A minibinder against a DUF2769 domain-containing protein

A phenylalanine set in a loop, between a lysine and a glycine, is the most distinctive residue of this site on a DUF2769 domain-containing protein from the DPANN group. Near it lie short strands and several positively charged side chains. The binder is a helical protein of 91 residues. All structures and binding effects described here are computed rather than measured, and may be mistaken.

Target sequence: MAFRGRKVYGSYKTVSCVFCGKLAMNKNEQGLEVCAEHKERVMNNIKCTCGSLLEMRDGKFGTFFSCVNCGNISLRKALEMKQIME

Starting binder: SNERREMIRDLIEDATDYVRLARRGRAPFPSEEYLDEAREIYREVDEELARKFERFIAKVEKKDIINKREMREIADAMRDIVDDLEELLNQ

Structure prediction before any mutation:
């Protein structure tokens, strides 16, 4: 992928842990940005508001979720759904 | 220049991949990191095309959920950009 040959130099922009919002300095096994405390935590079992289980997708365009009924769901929205459903 | 033509070819490859994914109902929400990099490349290639890409971004970044009908509309918008890139490459 020619796009992926470009580099981002300098400090990485500040990113928040997907689980707690603290400074993310690590990635978990799924490639999600996490703080050190959540390095071993994984994102799974997210139900869409329609009741279907979301599928995590990751690729050169970033991380998002798919619902068979609703379509594509942003990481931010999926996190909101996770907190509501749990 | 050869470097500019190579940038155009790279944009065509990525945009075409996006169209294929979107038509299968699996187009991603491009990350801010991806969009920032792509935005800079489009600006280096062509100002008019960079403006068209900004309009495409506006369709995507305002949504947290993109249904299958909207996915098709987004695919069509990006296909238009691919067509413009191919035309630019032939100049």
């Amino acid at each position: 992928m020619a796009f992926r040959g470009r580099k981002v130099y300098g400090s990485y922009k500040t990113v928040s842990c997907v689980f707690c919002g603290k400074l993310a300095m690590n990635k978990n096994e799924q490639g999600l940005e996490v703080c050190a405390e959540h390095k071993e935590r994984v994102m799974n079992n997210i139900k869409c508001t329609c009741g279907s289980l979301l599928e995590m997708r990751d690729g050169k365009f970033g991380t998002f979720f798919s619902c068979v009924n609703c379509g594509n769901i942003s990481l931010r929205k999926a996190l909101e759904m996770k907190q509501i459903m749990e | 220049s050869n470097e500019r033509r190579e940038m155009i070819r790279d944009l065509i490859e990525d945009a075409t991949d996006y169209v294929r994914l979107a038509r299968r109902g699996r187009a991603p929400f491009p990350s801010e990191e991806y969009l920032d990099e792509a935005r800079e490349i489009y600006r280096e290639v062509d100002e008019e095309l960079a403006r068209k890409f900004e309009r495409f971004i506006a369709k995507v970044e305002k949504k947290d959920i993109i249904n299958k009908r909207e996915m098709r509309e987004i695919a069509d918008a990006m296909r238009d950009i691919v067509d413009d890139l191919e035309e630019l490459l032939n100049q």

In the starting model, binder residues Y18, L21, P28 and Y34 gather around that phenylalanine, the target's F61, while binder D14 and D17 form salt bridges with target K60. One binder loop supplies P28, F29 and S31, and another runs along the target's N72 and S74. Each mutant is compared with the parent sequence, meaning the best design up to that point.

The mutant D10N+P30Y scores far below the parent sequence. Binder D10, in the first helix, has no lasting contact, and loop residue P30 only grazes target F61. The mutant cannot be placed on the target with confidence. Replacing a rigid proline with a bulky tyrosine may disturb the loop, but the lost charge at position 10 could also matter.

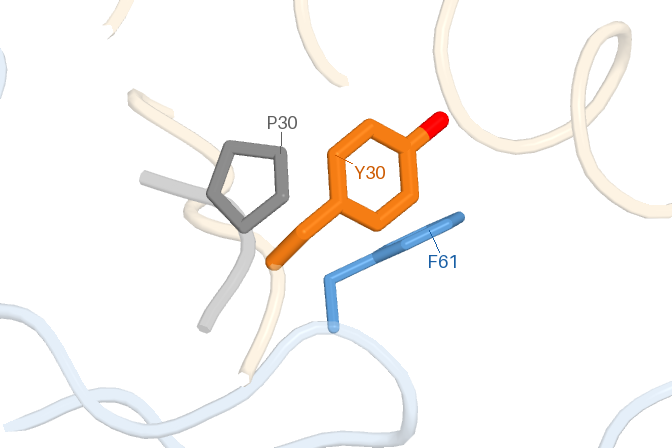
P30Y near target F61, with the mutant laid onto the earlier pose and the old side chain in gray, the new one in orange and target residues in blue. Dashes in these pictures mark polar contacts in a single prediction; the text follows the consensus of the predictions, so the two can differ.

E33N+E44R scores above the parent sequence. Neither glutamate, both in the binder's second helix, holds a contact beforehand. Afterwards N33 brushes target K13, V15 and E33, R44 has no regular partner, and binder I65 gains contact with target C70. A neutral amide may be easier than an acid to place near the target's own E33, although the two mutations cannot be credited separately. Both are carried forward.

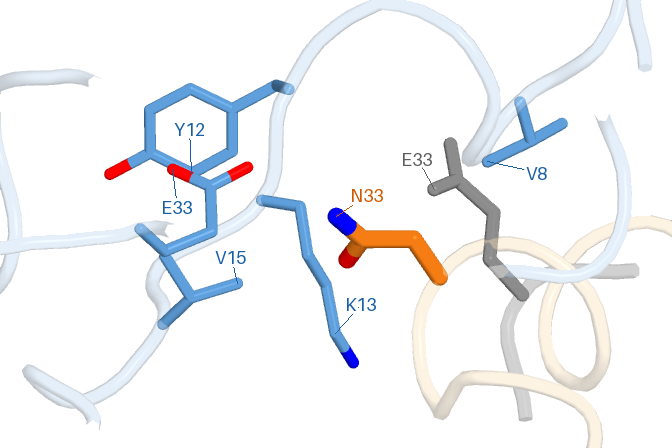
E33N with target V8, Y12, K13, V15 and E33.

I66V scores below the parent sequence. This binder loop residue forms a main-chain hydrogen bond with target N72, and valine keeps it, but binder M71 loses contact with target G71. The isoleucine side chain may help to position its neighbours, a role that valine, one carbon smaller, could fill less well.

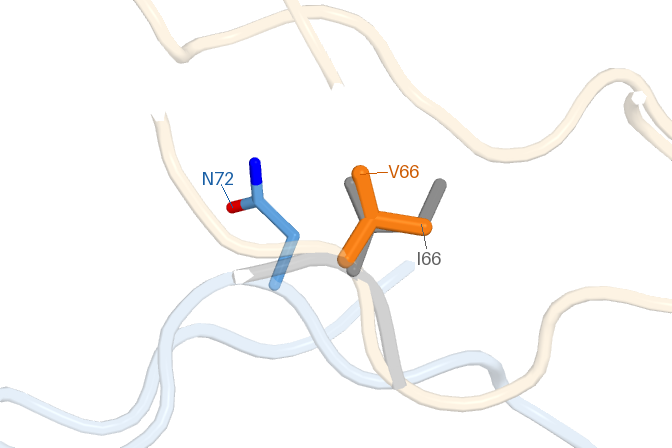
I66V beside target N72.

With A38V+R44Q, the design scores below the parent sequence. Neither of these second-helix positions has a persistent contact before or after. Elsewhere, the salt bridge from binder D36 to target K13 disappears. That hints at an indirect effect on the helix, without showing which mutation causes it.

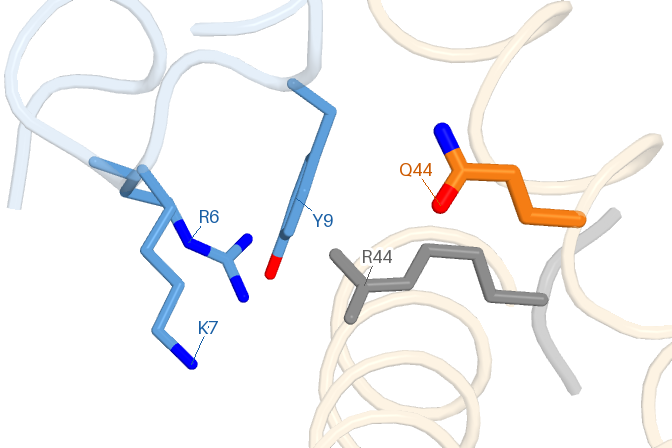
R44Q with target R6, K7 and Y9.

Y18S+E32D scores far below the parent sequence. Binder Y18 rests against target F61 from the first helix, while E32, in the second, makes only glancing contact with target K13. The mutant has no reliable placement. Serine offers none of the broad ring surface that suits a phenylalanine partner, which is a plausible cause, though the shortened acid at position 32 is not ruled out.

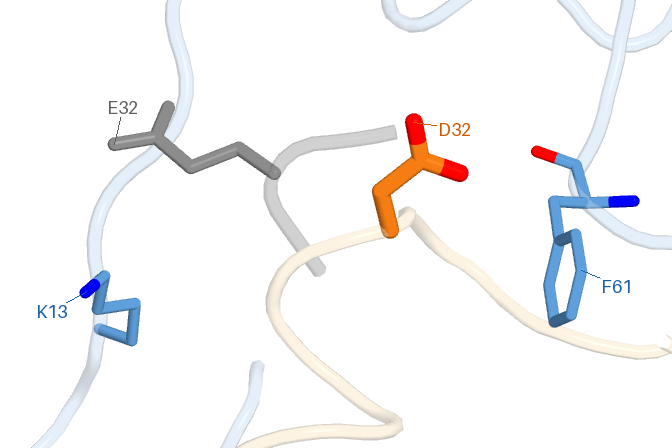
E32D with target K13 and F61.

The single mutation E70M scores below the parent sequence. It trades a charge for a flexible, nonpolar side chain in the binder's fourth helix. Neither residue engages the target, so the contacts leave the result unexplained.

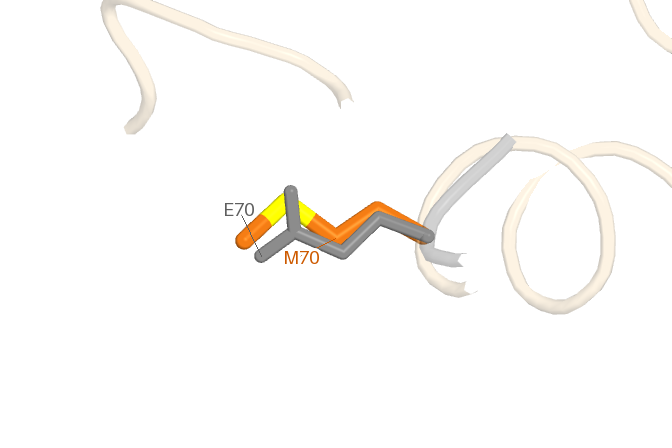
E70M, with no target residue near enough to be drawn.

N67D scores below the parent sequence. In the binder loop, N67 lightly touches target C70 and G71, whereas D67 reaches only C70. Aspartate has nearly the same shape as asparagine, but it adds a charge and lacks the amide's hydrogen-bond donor. That may be a poor match for a stretch of target strand with no positive side chain.

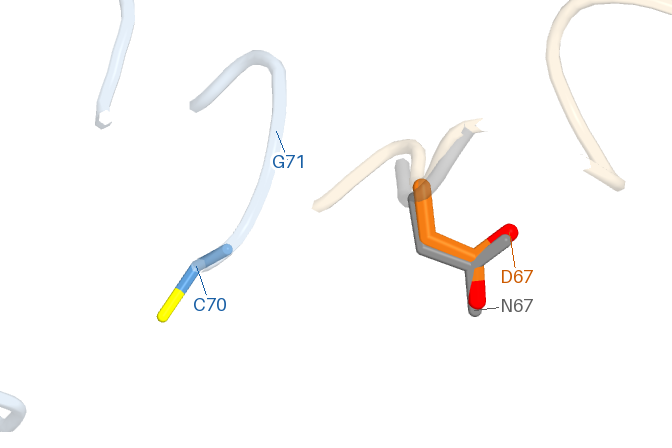
N67D beside target C70 and G71.

The pair F29L+I66L scores below the parent sequence. Binder F29 spans target F64, N72, I73 and S74, and leucine keeps the last three but loses F64. L66 retains the main-chain bond to target N72. The missing ring-to-ring contact is a reasonable explanation, but position 66 has already proved sensitive to a modest change and may share the cost.

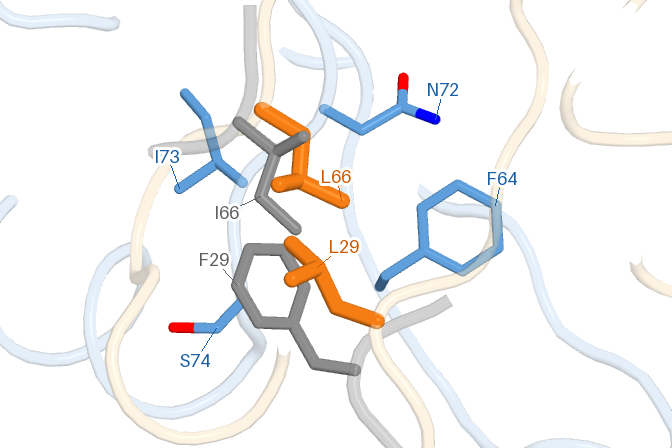
F29L and I66L with target F64, N72, I73 and S74.

I41L+I65V scores below the parent sequence. In the binder's second helix, leucine lies against target F3 just as isoleucine does. In the loop, the close fit of I65 against target C70 and I73 gives way to faint contacts between V65 and target C70, N72 and I73. The shorter valine probably covers this nonpolar patch less well, although its effect is not isolated.

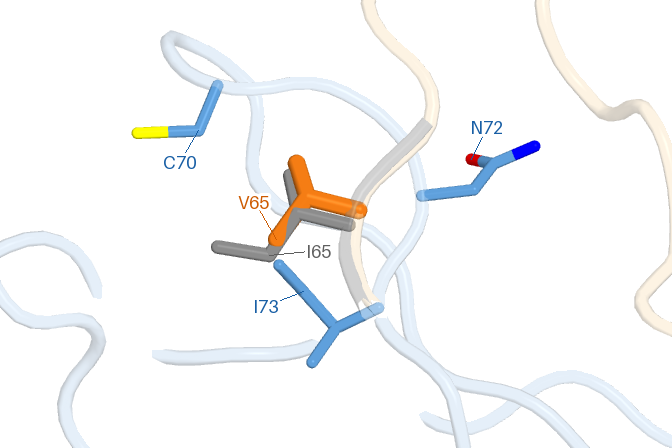
I65V with target C70, N72 and I73.

E40Q scores below the parent sequence. Binder E40, in the second helix, leans on target Y9. Glutamine preserves that contact and adds a hydrogen bond to the Y9 main chain, while binder Y34 gains contact with target F3. These gains do not account for the outcome. The negative charge may be worth more near the target's basic amino-terminal region than the new bond is.

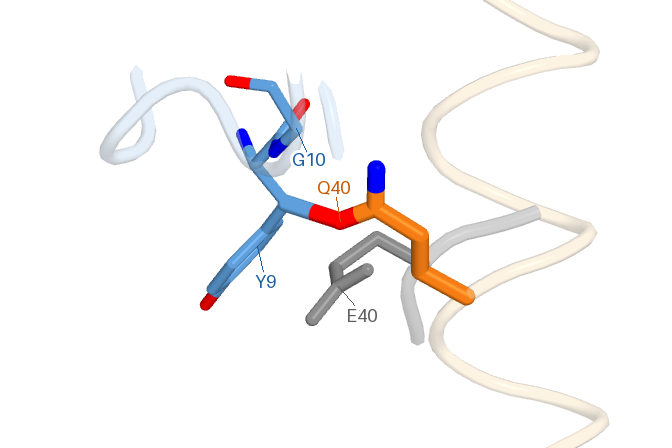
E40Q with target Y9 and G10.

The loop mutation G25I scores below the parent sequence. The main chain of binder G25 forms a hydrogen bond with target N72. Isoleucine loses it and merely skims target S66 and N72, and binder I65 comes away from target C70. Glycine permits backbone angles that a branched residue resists, so the loop may need that freedom to present the bond.

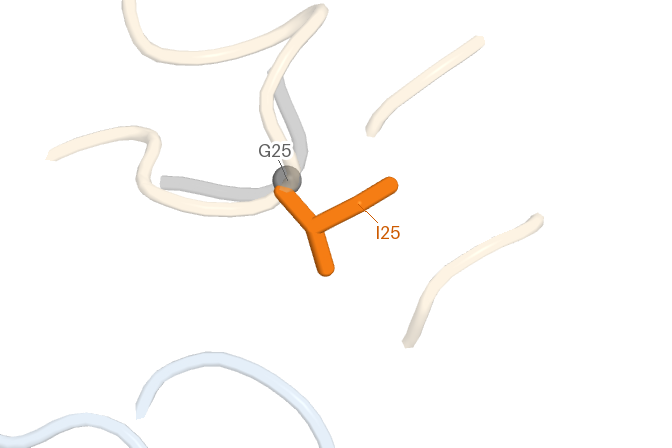
G25I, shown without any target residues.

D14S+A27S scores far below the parent sequence. From the first helix, binder D14 forms a salt bridge with target K60 and lies against F61, while the main chain of loop residue A27 bonds to target N72. No dependable arrangement emerges for the mutant. Serine cannot replace the charge facing K60, and a hydroxyl at position 27 might unsettle the loop. Either or both could be responsible.

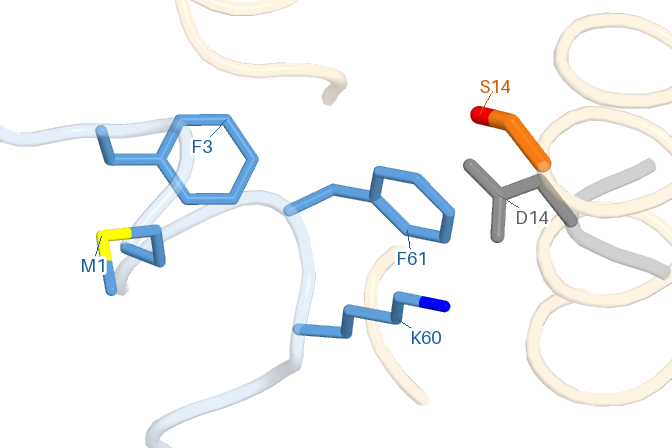
D14S with target M1, F3, K60 and F61.

S31Y scores far below the parent sequence. Binder S31 makes a backbone hydrogen bond with the main chain of target F61. With tyrosine the binder shifts, that bond is gone, and the new ring lies against target S74 and L75. Binder D14 finds a salt bridge with target K7, but binder F29 leaves target F64 and binder M71 leaves target G71. The likely reading is that a large side chain does not fit where the two backbones come so close.

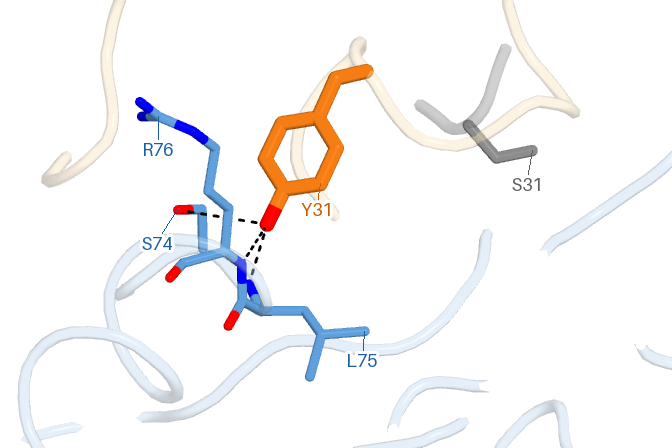
S31Y with target S74, L75 and R76, the old binder laid onto the new pose.

D64G+E70M scores above the parent sequence. Binder D64 bonds to target S74 through both main chain and side chain, forms a salt bridge with R76 and touches K77. Glycine keeps only the main-chain bond, and M70 remains clear of the target. Elsewhere, binder E32 now pairs with target R76, binder S31 meets target G62, and binder E3 reaches target Y9. Binder D17 loses contact with target F61, and binder R26 withdraws from the like-charged target R57.

Since E70M alone scores below the same parent sequence, the gain points to D64G, at least in the presence of M70. Glycine may let the loop relax and the binder settle differently, which would make the lost side-chain contacts affordable. Both mutations are carried forward.

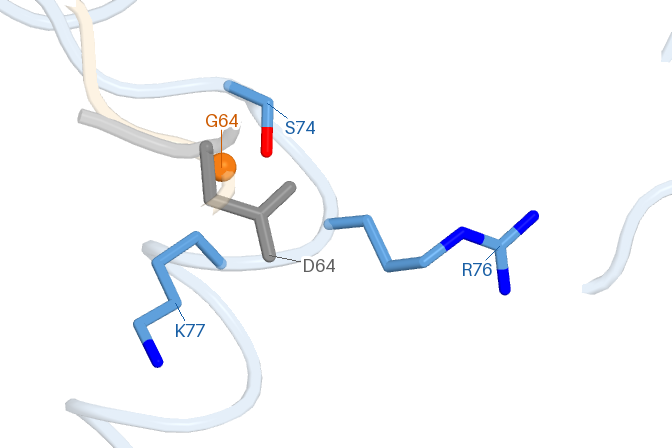
D64G with target S74, R76 and K77.

A38Q scores above the parent sequence. Binder A38 has a marginal contact with target F3. Glutamine has no consistent partner, and binder Y34 also parts from F3, so no new contact explains the gain. Glutamine suits a helix better than the valine tried here with R44Q, and it may tolerate solvent better than alanine, but this is conjecture. The mutation joins the parent sequence.

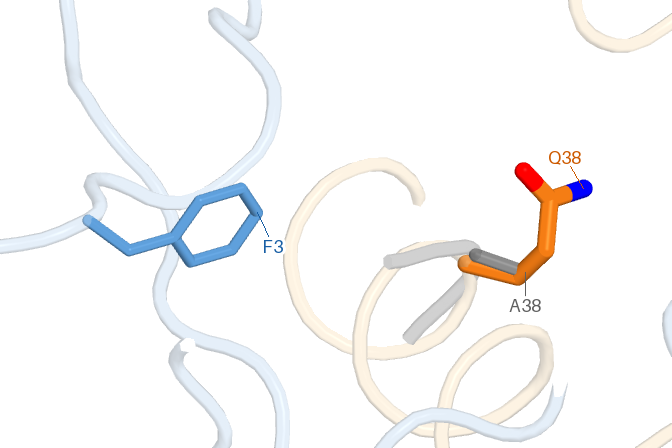
A38Q near target F3.

E37I scores about level with the parent sequence. In the binder's second helix, E37 lies along target K13, whereas isoleucine rests against target V8, and binder Y34 gains contact with target K60. One contact appears to compensate for another, and the parent sequence keeps its glutamate.

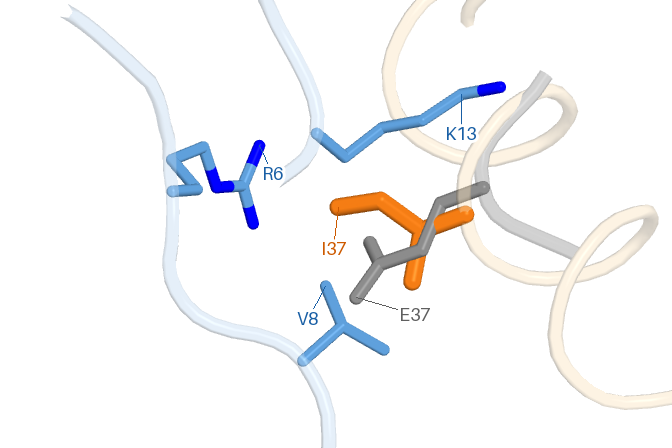
E37I with target R6, V8 and K13.

P28N+I66Y scores far below the parent sequence. Binder P28 touches both target F61 and F64. Asparagine keeps F64 and forms a hydrogen bond with the main chain of target G62, but loses F61. Y66 preserves the backbone bond to target N72. Although binder I65 gains target C70, binder L21 separates from target F61 and binder F29 from target F64. The nonpolar cluster around the two target rings seems to loosen, perhaps because a polar residue replaces the proline, though the bulk of Y66 may contribute.

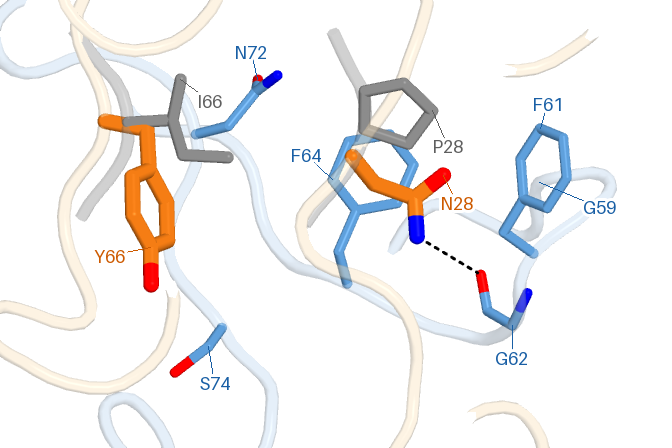
P28N and I66Y with target G59, F61, G62, F64, N72 and S74.

The best design overall carries E33N+A38Q+E44R+D64G+E70M. It scores far above the starting binder, and its interface is predicted with confidence.

Final binder: SNERREMIRDLIEDATDYVRLARRGRAPFPSENYLDEQREIYRRVDEELARKFERFIAKVEKKGIINKRMMREIADAMRDIVDDLEELLNQ

In this model, target Y9 is surrounded by binder E3, E6, M7, D10 and I41, with hydrogen bonds from D10 to the tyrosine and from R44 to its main chain. Binder N33 lies against target V15 and bonds to the main chain of S16.

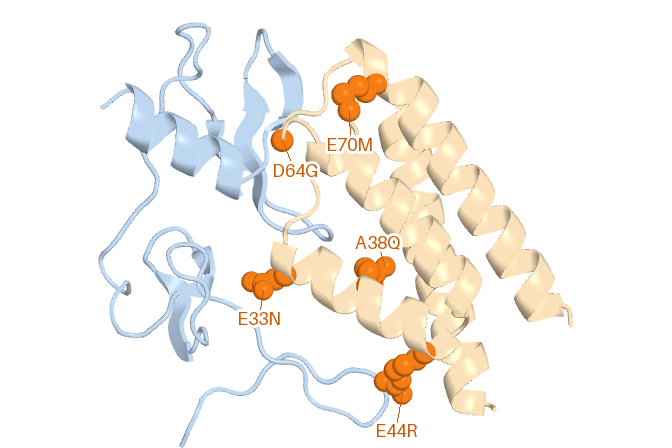
The final complex, with the target in pale blue, the binder in pale orange and the side chains that differ from the start as orange spheres.

The predictions favor a binder that covers target F61 and F64 with rings and nonpolar side chains, here Y18, L21, P28, F29 and Y34. They favor acids at binder positions 14 and 17 facing target K60, and at 32 facing target R76, although these preferences are read from contacts and paired mutations. Main-chain hydrogen bonds complete the modelled interface, joining binder S31 to target F61, binder G64 to target S74, and binder A27 and I66 to target N72. The accompanying side chains matter as well: the favored choices are a small residue at 31, glycine at 25 and 64, isoleucine at 65 and 66, asparagine at 67, glutamine at 38 and glutamate at 40.

The changes to avoid, on these predictions, are added bulk in the binder loop from 25 to 31, less cover over the target's two phenylalanines, shorter side chains at 65 and 66, and an acid at 67. An extra hydrogen bond does not by itself improve predicted binding, and a salt bridge can be given up when the rest of the interface adjusts.